The target is reactive intermediate/imine deaminase.

Target sequence: MDKQGIELPGAAKYGPYSAGVQSNGMFWLSGQIAVEFDDVKSQTQGALDKIDSLLKAANLSRDNICFAQILLADIDDFASMNEVYGSWIDSAEIKPARAAFAAAALPAGALVEIVVQGTR

Starting antibody Fv, with VH and VL each numbered sequentially: VH: EVQLVQSGAEVKKPGSSVKVSCKASGGLFSFDIFSWVRQAPGQGLEWMGGILPIKDLTNYAQKFQGRVTITADESTSTAYMELSSLRSEDTAVYYCARYYKTSRGEVMVSWGQGTLVTVSS VL: NFMLTQPHSVSESPGKTVTISCTRSSGDIGRYAVYWYQQRPGSAPTTVIYRGTKRASGVPDRFSGSIDSSSNSASLTISGLKTEDEADYYCQSGGDEPLGVVFGGGTKLTVL

Structure prediction before any mutation:
Amino acid sequence: MDKQGIELPGAAKYGPYSAGVQSNGMFWLSGQIAVEFDDVKSQTQGALDKIDSLLKAANLSRDNICFAQILLADIDDFASMNEVYGSWIDSAEIKPARAAFAAAALPAGALVEIVVQGTR
Amino acid sequence: EVQLVQSGAEVKKPGSSVKVSCKASGGLFSFDIFSWVRQAPGQGLEWMGGILPIKDLTNYAQKFQGRVTITADESTSTAYMELSSLRSEDTAVYYCARYYKTSRGEVMVSWGQGTLVTVSS
Amino acid sequence: NFMLTQPHSVSESPGKTVTISCTRSSGDIGRYAVYWYQQRPGSAPTTVIYRGTKRASGVPDRFSGSIDSSSNSASLTISGLKTEDEADYYCQSGGDEPLGVVFGGGTKLTVL
């Protein structure tokens, strides 16, 4: 079974890695950030919206996510992030396994970055 | 403390290309967004496109699709903007702008000094 | 797609207060990181306000930024106006596309 890329529609280009990859019924999405927004709640929602778009491009949904990693610039933002994430994943039949932790640095000064992977 | 130094002014003929460099110092080059913004004489600021090197993510304003290429060289901490098929309307000052995280966690913007590109026959 | 609308020009006397508006055509401006830039003739822009309300290092406290959700606008206010404040002022907000940035049309401030 050949490995296939997952691409967001639009003009954005990706360099030495893919926005997402799928193979043998599994998928991996590159970490999503949304620094166009100001606070951690808005950035969390923006990152999740981008994940939804990538999933849709691959004919997948939140129900297909098995594991989520949530990277925070400041662990004190956990409750705010979790409020948005919780509302977003509430529609899933079985909620993904999850790790959430603070990183030393995130790209572009992001307050949150979200990485998901799963299976069909 | 971040600094941006751009390449010098250029005079170009219509139909040619120009490549402007933006050398960055300070901060984490690969983690920052570099935007290219131009300003025609007497006009406002116009976003052309940008790059986030750590993700090798680029995007371009629709107006410049097909004519602009933005790249980054991590080994020299330098961003580049190349504009092809130049016209007289491309006469402008070209700026790079760096969106970087301060020590207090806020995303700030620093500007290069600008590069005048004159397109004339 | 959205636009940021600024008045083309404003003028006021030294010592007075001026406010420059920046109205976003769609999307709640309060959700986005908003910046204000000052550009003197022949010079590169410099950041005056970041995150809508915060002064950049070295900017006098007579400069202030604010957000008004009801009019979906950002404002730059300069009190105690000085002749050195004469410049073009641009607002900027993040777009909905990756890396996308939108600038307002710019406002020429004249101090008479």

All structures and outcomes here are computed predictions, and none has been confirmed by experiment.

Round 1 makes VH I54P/L57V in CDR-H2. In the starting design, our first template, I54 rests against target P107 and L57 against target Y14. The pair seems to diminish predicted affinity sharply. The model cannot place this variant reliably, so there are no new contacts to read. Proline restricts the backbone and may distort the loop, but either substitution could be responsible, and neither is kept.

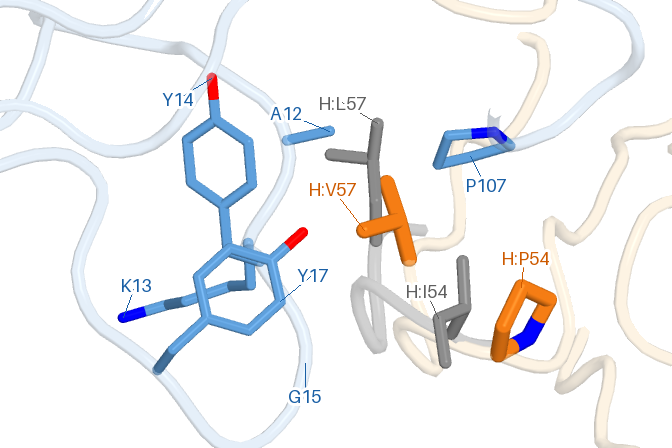
VH I54P/L57V near target Y14 and P107, with old side chains in gray, new ones in orange and target residues in blue. Only one of the repeated predictions is pictured each time, with dashes for its possible hydrogen bonds; the text goes by what most predictions agree on, which may be fewer bonds.

Round 2 tries VH L57G/N59W, where L57 contacts target Y14 and N59 contacts target A12. I'd call this neutral for predicted binding, and the template stands. G57 makes no consistent contact, W59 only grazes target A11, and VH D56 loses its backbone hydrogen bond to target G15. The contacts do not explain why these losses are tolerated.

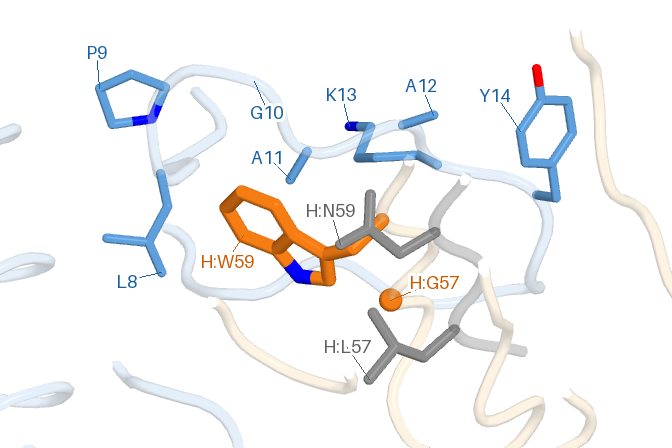
VH L57G/N59W beside the target stretch from L8 to Y14.

Round 3 makes VL R51I/G94E. R51, in CDR-L2, forms a salt bridge with target D38, while G94, in CDR-L3, brushes target E36. The variant's affinity is estimated to be far lower than the template's, so it is dropped. No reliable binding arrangement emerges. Removing a positive charge and adding a negative one beside an acidic loop is a plausible cause, though the two effects cannot be separated.

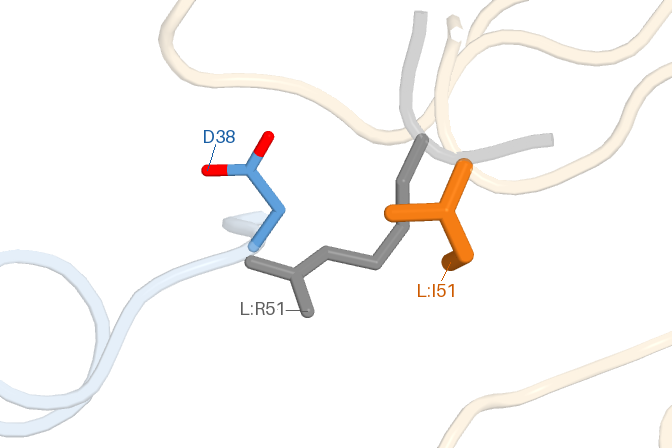
VL R51I beside target D38.

Round 4 combines VH I33E in CDR-H1 with VL Y32L in CDR-L1. The isoleucine lies against target A108 and the tyrosine against target F37. Following these substitutions, the target is expected to be bound far more weakly than by the template, which stays. The complex is too uncertain to inspect. Burying a carboxylate against alanine could be costly, as could losing an aromatic partner for phenylalanine.

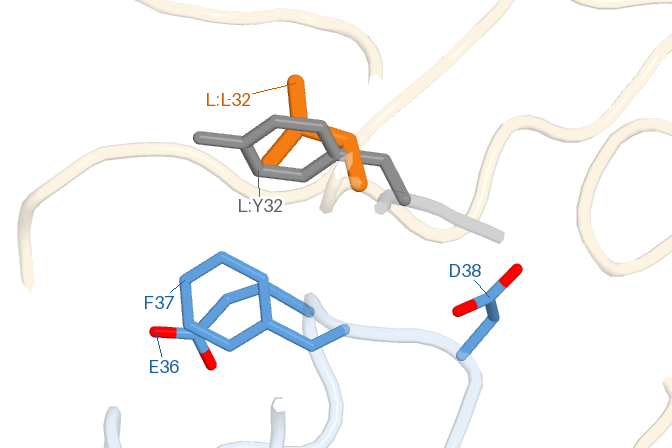
VL Y32L near target E36, F37 and D38.

Round 5 makes VH F31W in CDR-H1. F31 sits against target A105, L106 and P107 and shares a backbone hydrogen bond with target A108. The computed verdict is neutral for binding, so F31 remains. Tryptophan reproduces those contacts, although CDR-H2 loses some with target Y14, G15 and Y17. This nonpolar patch apparently accepts either aromatic side chain, with no net reward for extra size.

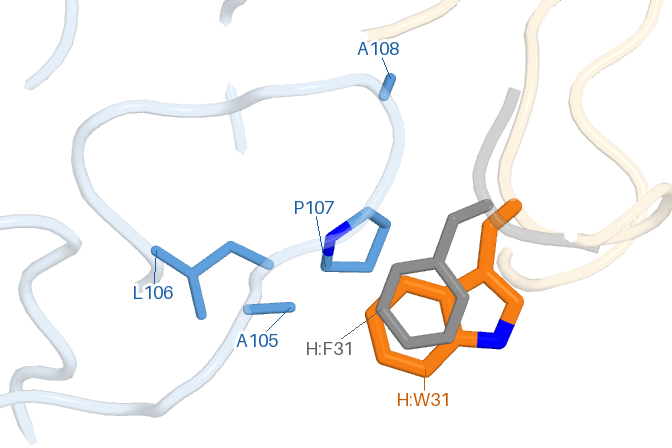
VH F31W against target A105, L106, P107 and A108.

Round 6 pairs VH V109A in CDR-H3 with VL A33K in CDR-L1. V109 has no stable contact with the target, and A33 only skims target E36, F37 and D38. The pair is worth a look, because it improves predicted binding and becomes the template. VH A109 still makes no consistent contact. VL K33, however, hydrogen-bonds to the backbone of target V35 and F37, pairs its own backbone with that of E36, and lies against D38. Lysine's long reach and ammonium tip suit exposed carbonyls, making it the likelier contributor, though this round does not isolate it.

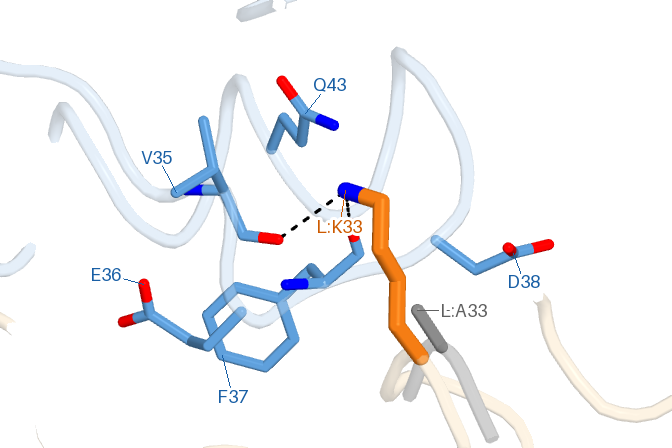
VL A33K beside target V35, E36, F37 and D38.

Round 7 makes VH K55Y with VL K33A. VH K55 contacts target Y17 and P107, hydrogen-bonds to Y17 and the G31 backbone, and forms a salt bridge with E113. VL K33 holds the target loop from V35 to D38. The combination seems to diminish predicted affinity greatly and is discarded. Y55 still touches Y17 and P107, but loses the earlier hydrogen bonds and trades the salt bridge for a hydrogen bond. A33 retains only the backbone bond to target E36. Losses on either chain could explain the drop.

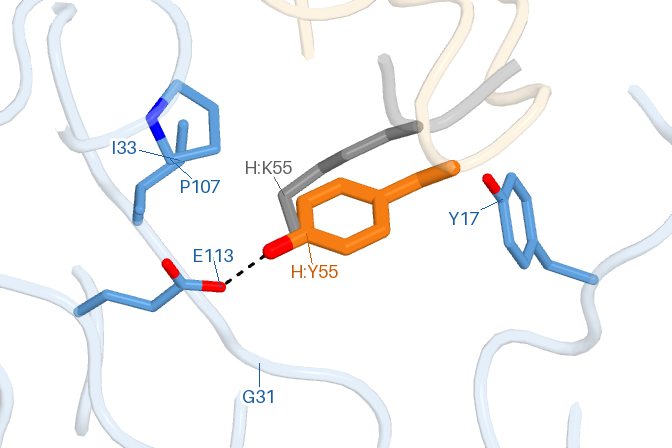
VH K55Y among target Y17, G31, P107 and E113.

Round 8 tries VH L57I with VL K33I. In this template L57 leans on target K13, and K33 bonds to the backbone of target V35, E36 and F37. I'd call the pair a loser for predicted binding, so the template holds. I57 contacts target Y14 instead, while VL I33 keeps just the backbone bond to E36. Isoleucine's side chain cannot donate hydrogen bonds, which may be why it stands in poorly for lysine.

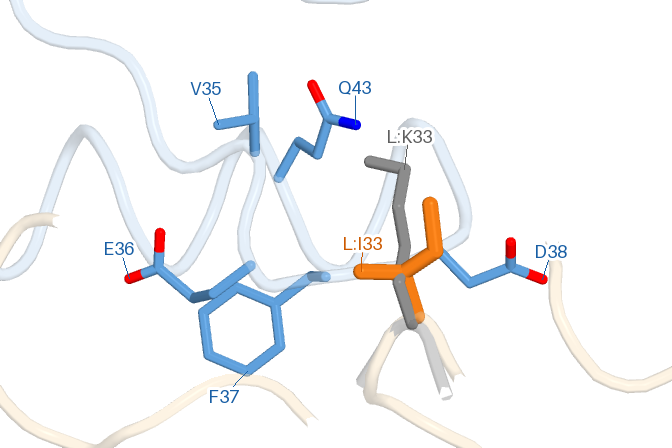
VL K33I next to the target loop from V35 to D38.

Round 9 combines VH K55L with VL G94P. K55 carries the salt bridge to target E113 and the contacts with Y17, G31 and P107, whereas G94 scarcely reaches target E36. The variant's affinity is estimated to be higher than the template's, and both substitutions are carried forward. L55 keeps the P107 contact and its backbone bond to Y17, so the salt bridge appears dispensable. P94 now settles against E36, and VL K33 swaps its hydrogen bond to target F37 for a packing contact. Proline may steady CDR-L3, and leucine is cheaper to bury than lysine, but their shares of the gain are unknown.

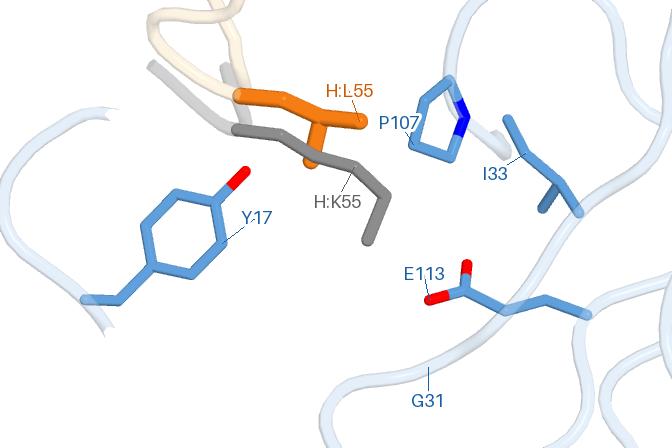
VH K55L among target Y17, G31, P107 and E113.

Round 10 makes VL P94K alone, replacing the proline that rests on target E36. Following this substitution, the target is predicted to be bound much more weakly, and P94 stays. Lysine still touches E36 but forms no salt bridge. Meanwhile, VL D96 comes close to the like-charged E36, and VH K101 loses contact with target G109. This suggests that loop shape matters more here than a complementary charge.

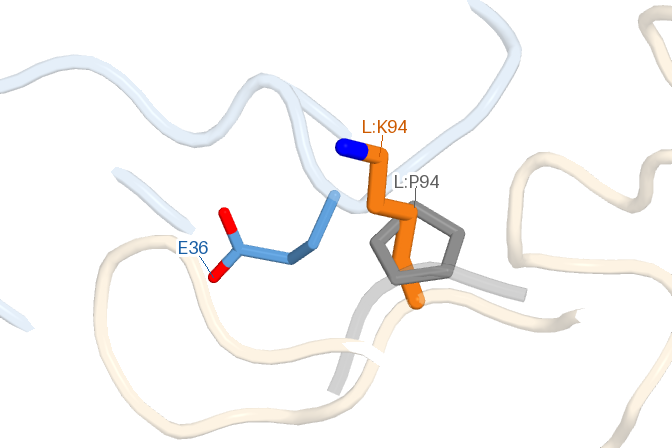
VL P94K beside target E36.

Round 11 pairs VH L57I with VL K33A. L57 now contacts target Y14, and K33 engages target V35 through D38. The modelled verdict is strongly destabilizing for binding, leaving the template unchanged. I57 preserves the Y14 contact, but A33 keeps only its backbone bond to target E36. VH T58 and N59 also let go of target K13 and A12, respectively, so disturbance of CDR-H2 may add to the cost of removing lysine.

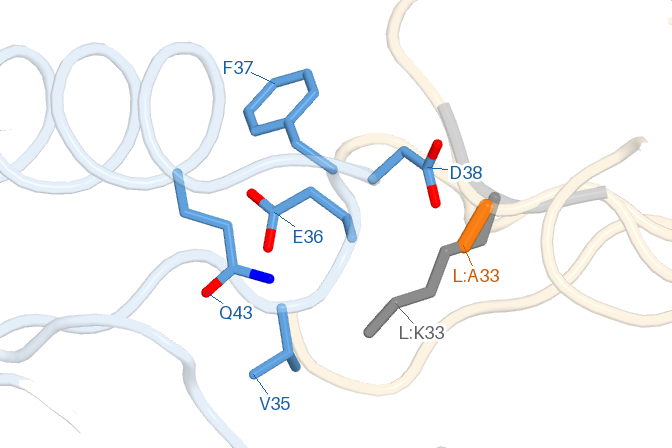
VL K33A near target V35, E36, F37 and D38.

Round 12 makes VH L28R in CDR-H1, where leucine has only a glancing contact with target A105. L28R merits a look, because it improves computed binding, and it joins the template. Arginine touches A105 just as lightly, and VH D56 loses its contact with target P16, so the contacts do not explain the gain. A positive charge might suit this acidic target, but that is conjecture.

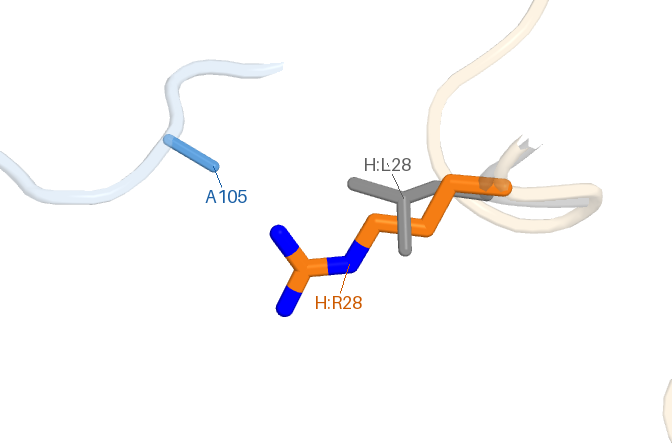
VH L28R near target A105.

Round 13 tries VH T58L in CDR-H2, where threonine shares a backbone hydrogen bond with target K13. T58L seems to leave predicted affinity intact and is not adopted. Leucine keeps the bond and also rests against K13. The useful interaction probably belongs to the main chain, with the extra packing adding little.

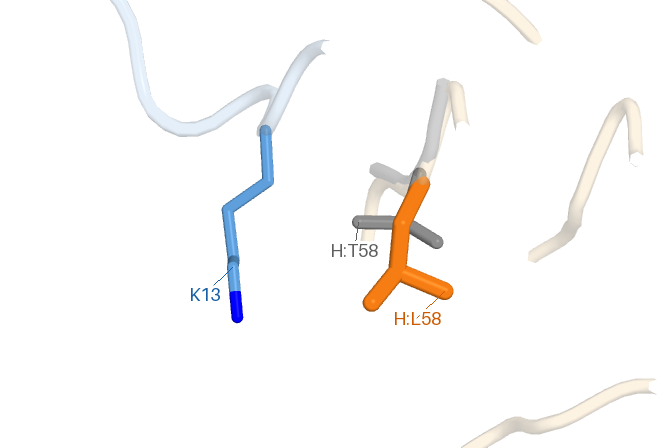
VH T58L beside target K13.

Round 14 makes VH L57P, replacing the leucine that lies against target Y14. I'd call L57P a loser for modelled binding, and leucine is retained. Proline hardly reaches Y14, VH I54 loses target P107, and VH L55 loses its backbone bonds to target G15 and Y17. Since glycine was tolerated here alongside N59W, the harm probably comes from proline reshaping the loop more than from the missing leucine.

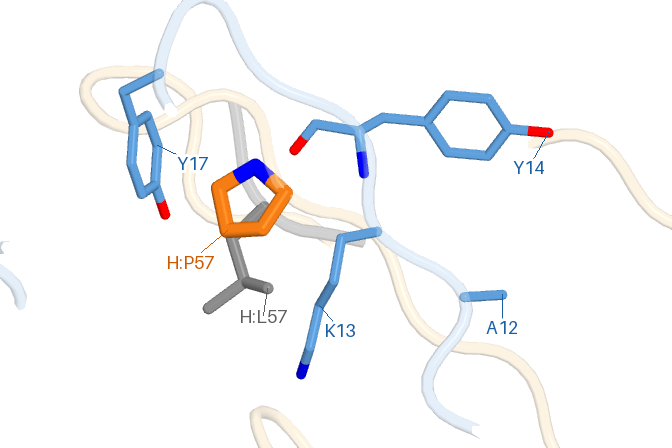
VH L57P near target A12, K13, Y14 and Y17.

Round 15 tries VH L55F/T58W. L55 touches target P107 and bonds through its backbone to target G15 and Y17, while T58 pairs with the backbone of target K13. This variant's affinity is estimated to be far below the template's, so it is set aside. The rings add packing, F55 with target Y17 and W58 with target K13 and Y14. Yet F55 lacks the G15 bond, VH I54 leaves P107, and VH N59 loses its hydrogen bond to target A12. The added bulk may push CDR-H2 out of position, though neither ring is tested alone.

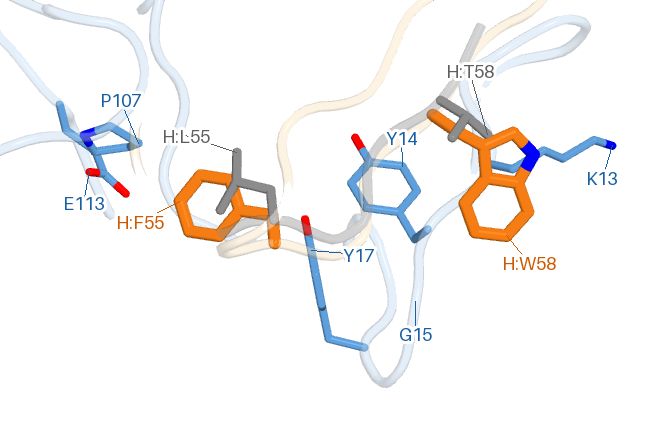
VH L55F/T58W near target K13, Y14, Y17 and P107.

Round 16 combines VH T58I with VL K33A. T58 makes its backbone bond to target K13, and K33 bonds to target V35 and E36 while touching D38. After these substitutions, the target is expected to be bound far less well, and the template is kept. Both new residues preserve their main-chain bonds, but A33 loses V35 and D38, and VL Y32 loses contact with E36. Every variant that removes this lysine fares worse, which points to its importance, although each also carries a second substitution.

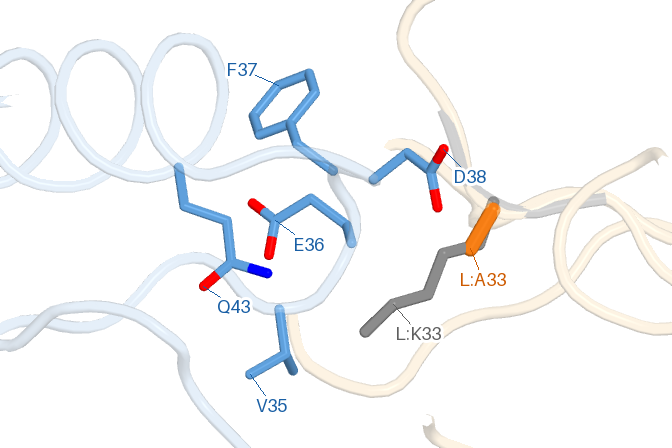
VL K33A alongside the target loop from V35 to D38.

Round 17 makes VL R31L in CDR-L1. R31 contacts target F37 and S42, hydrogen-bonds to S42, and pairs with the backbone of target D38. The predicted verdict is neutral for binding, so R31 stays. Leucine keeps the F37 contact and the backbone bond but gives up S42, which suggests that S42 contributes little.

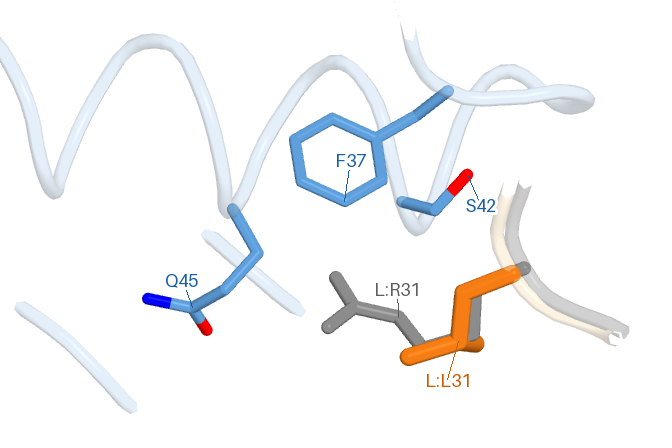
VL R31L near target F37, S42 and Q45.

The best design overall is the template from round 12, carrying VH L28R/K55L/V109A and VL A33K/G94P. It is predicted to bind far better than the starting design, with a confidently modelled interface.

Final sequence: VH: EVQLVQSGAEVKKPGSSVKVSCKASGGRFSFDIFSWVRQAPGQGLEWMGGILPILDLTNYAQKFQGRVTITADESTSTAYMELSSLRSEDTAVYYCARYYKTSRGEVMASWGQGTLVTVSS VL: NFMLTQPHSVSESPGKTVTISCTRSSGDIGRYKVYWYQQRPGSAPTTVIYRGTKRASGVPDRFSGSIDSSSNSASLTISGLKTEDEADYYCQSPGDEPLGVVFGGGTKLTVL

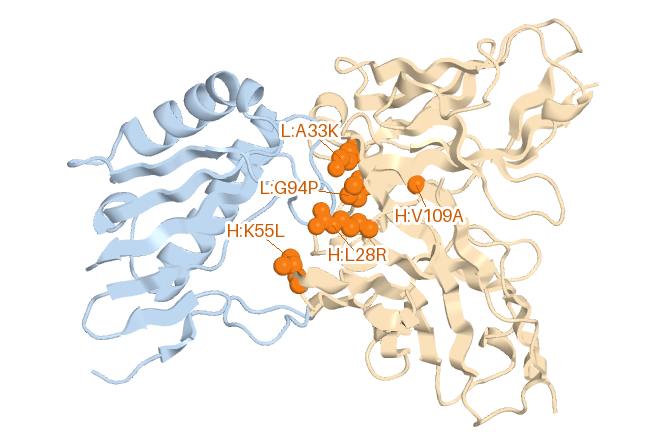
The final complex, with the target in pale blue, the binder in pale orange and side chains that differ from the start as orange spheres.

The predictions favor a binder that fits closely along this target's loops and hydrogen-bonds to their backbone. At the acidic target loop from V35 to D38, they favor lysine at VL 33 and proline at VL 94. Aromatic VL Y32 and salt-bridging VL R51 look worth preserving, though each was replaced only in a pair, while VL 31 accepts arginine or leucine.

Against target A105 to G109, the preferred surface is mostly nonpolar: an aromatic ring at VH 31 and aliphatic side chains at VH 33, 52, 54 and 55, with VH K101 and V107 covering G109. Arginine is favored over leucine at the peripheral VH 28. Along target A12 to Y17, VH 55 to 59 appear to depend more on backbone placement than on additional packing. The predictions argue against proline at VH 57 and lysine at VL 94 and, on evidence from paired substitutions, against proline at VH 54, aromatic bulk at VH 55, glutamate at VH 33 or VL 94, and giving up VL K33.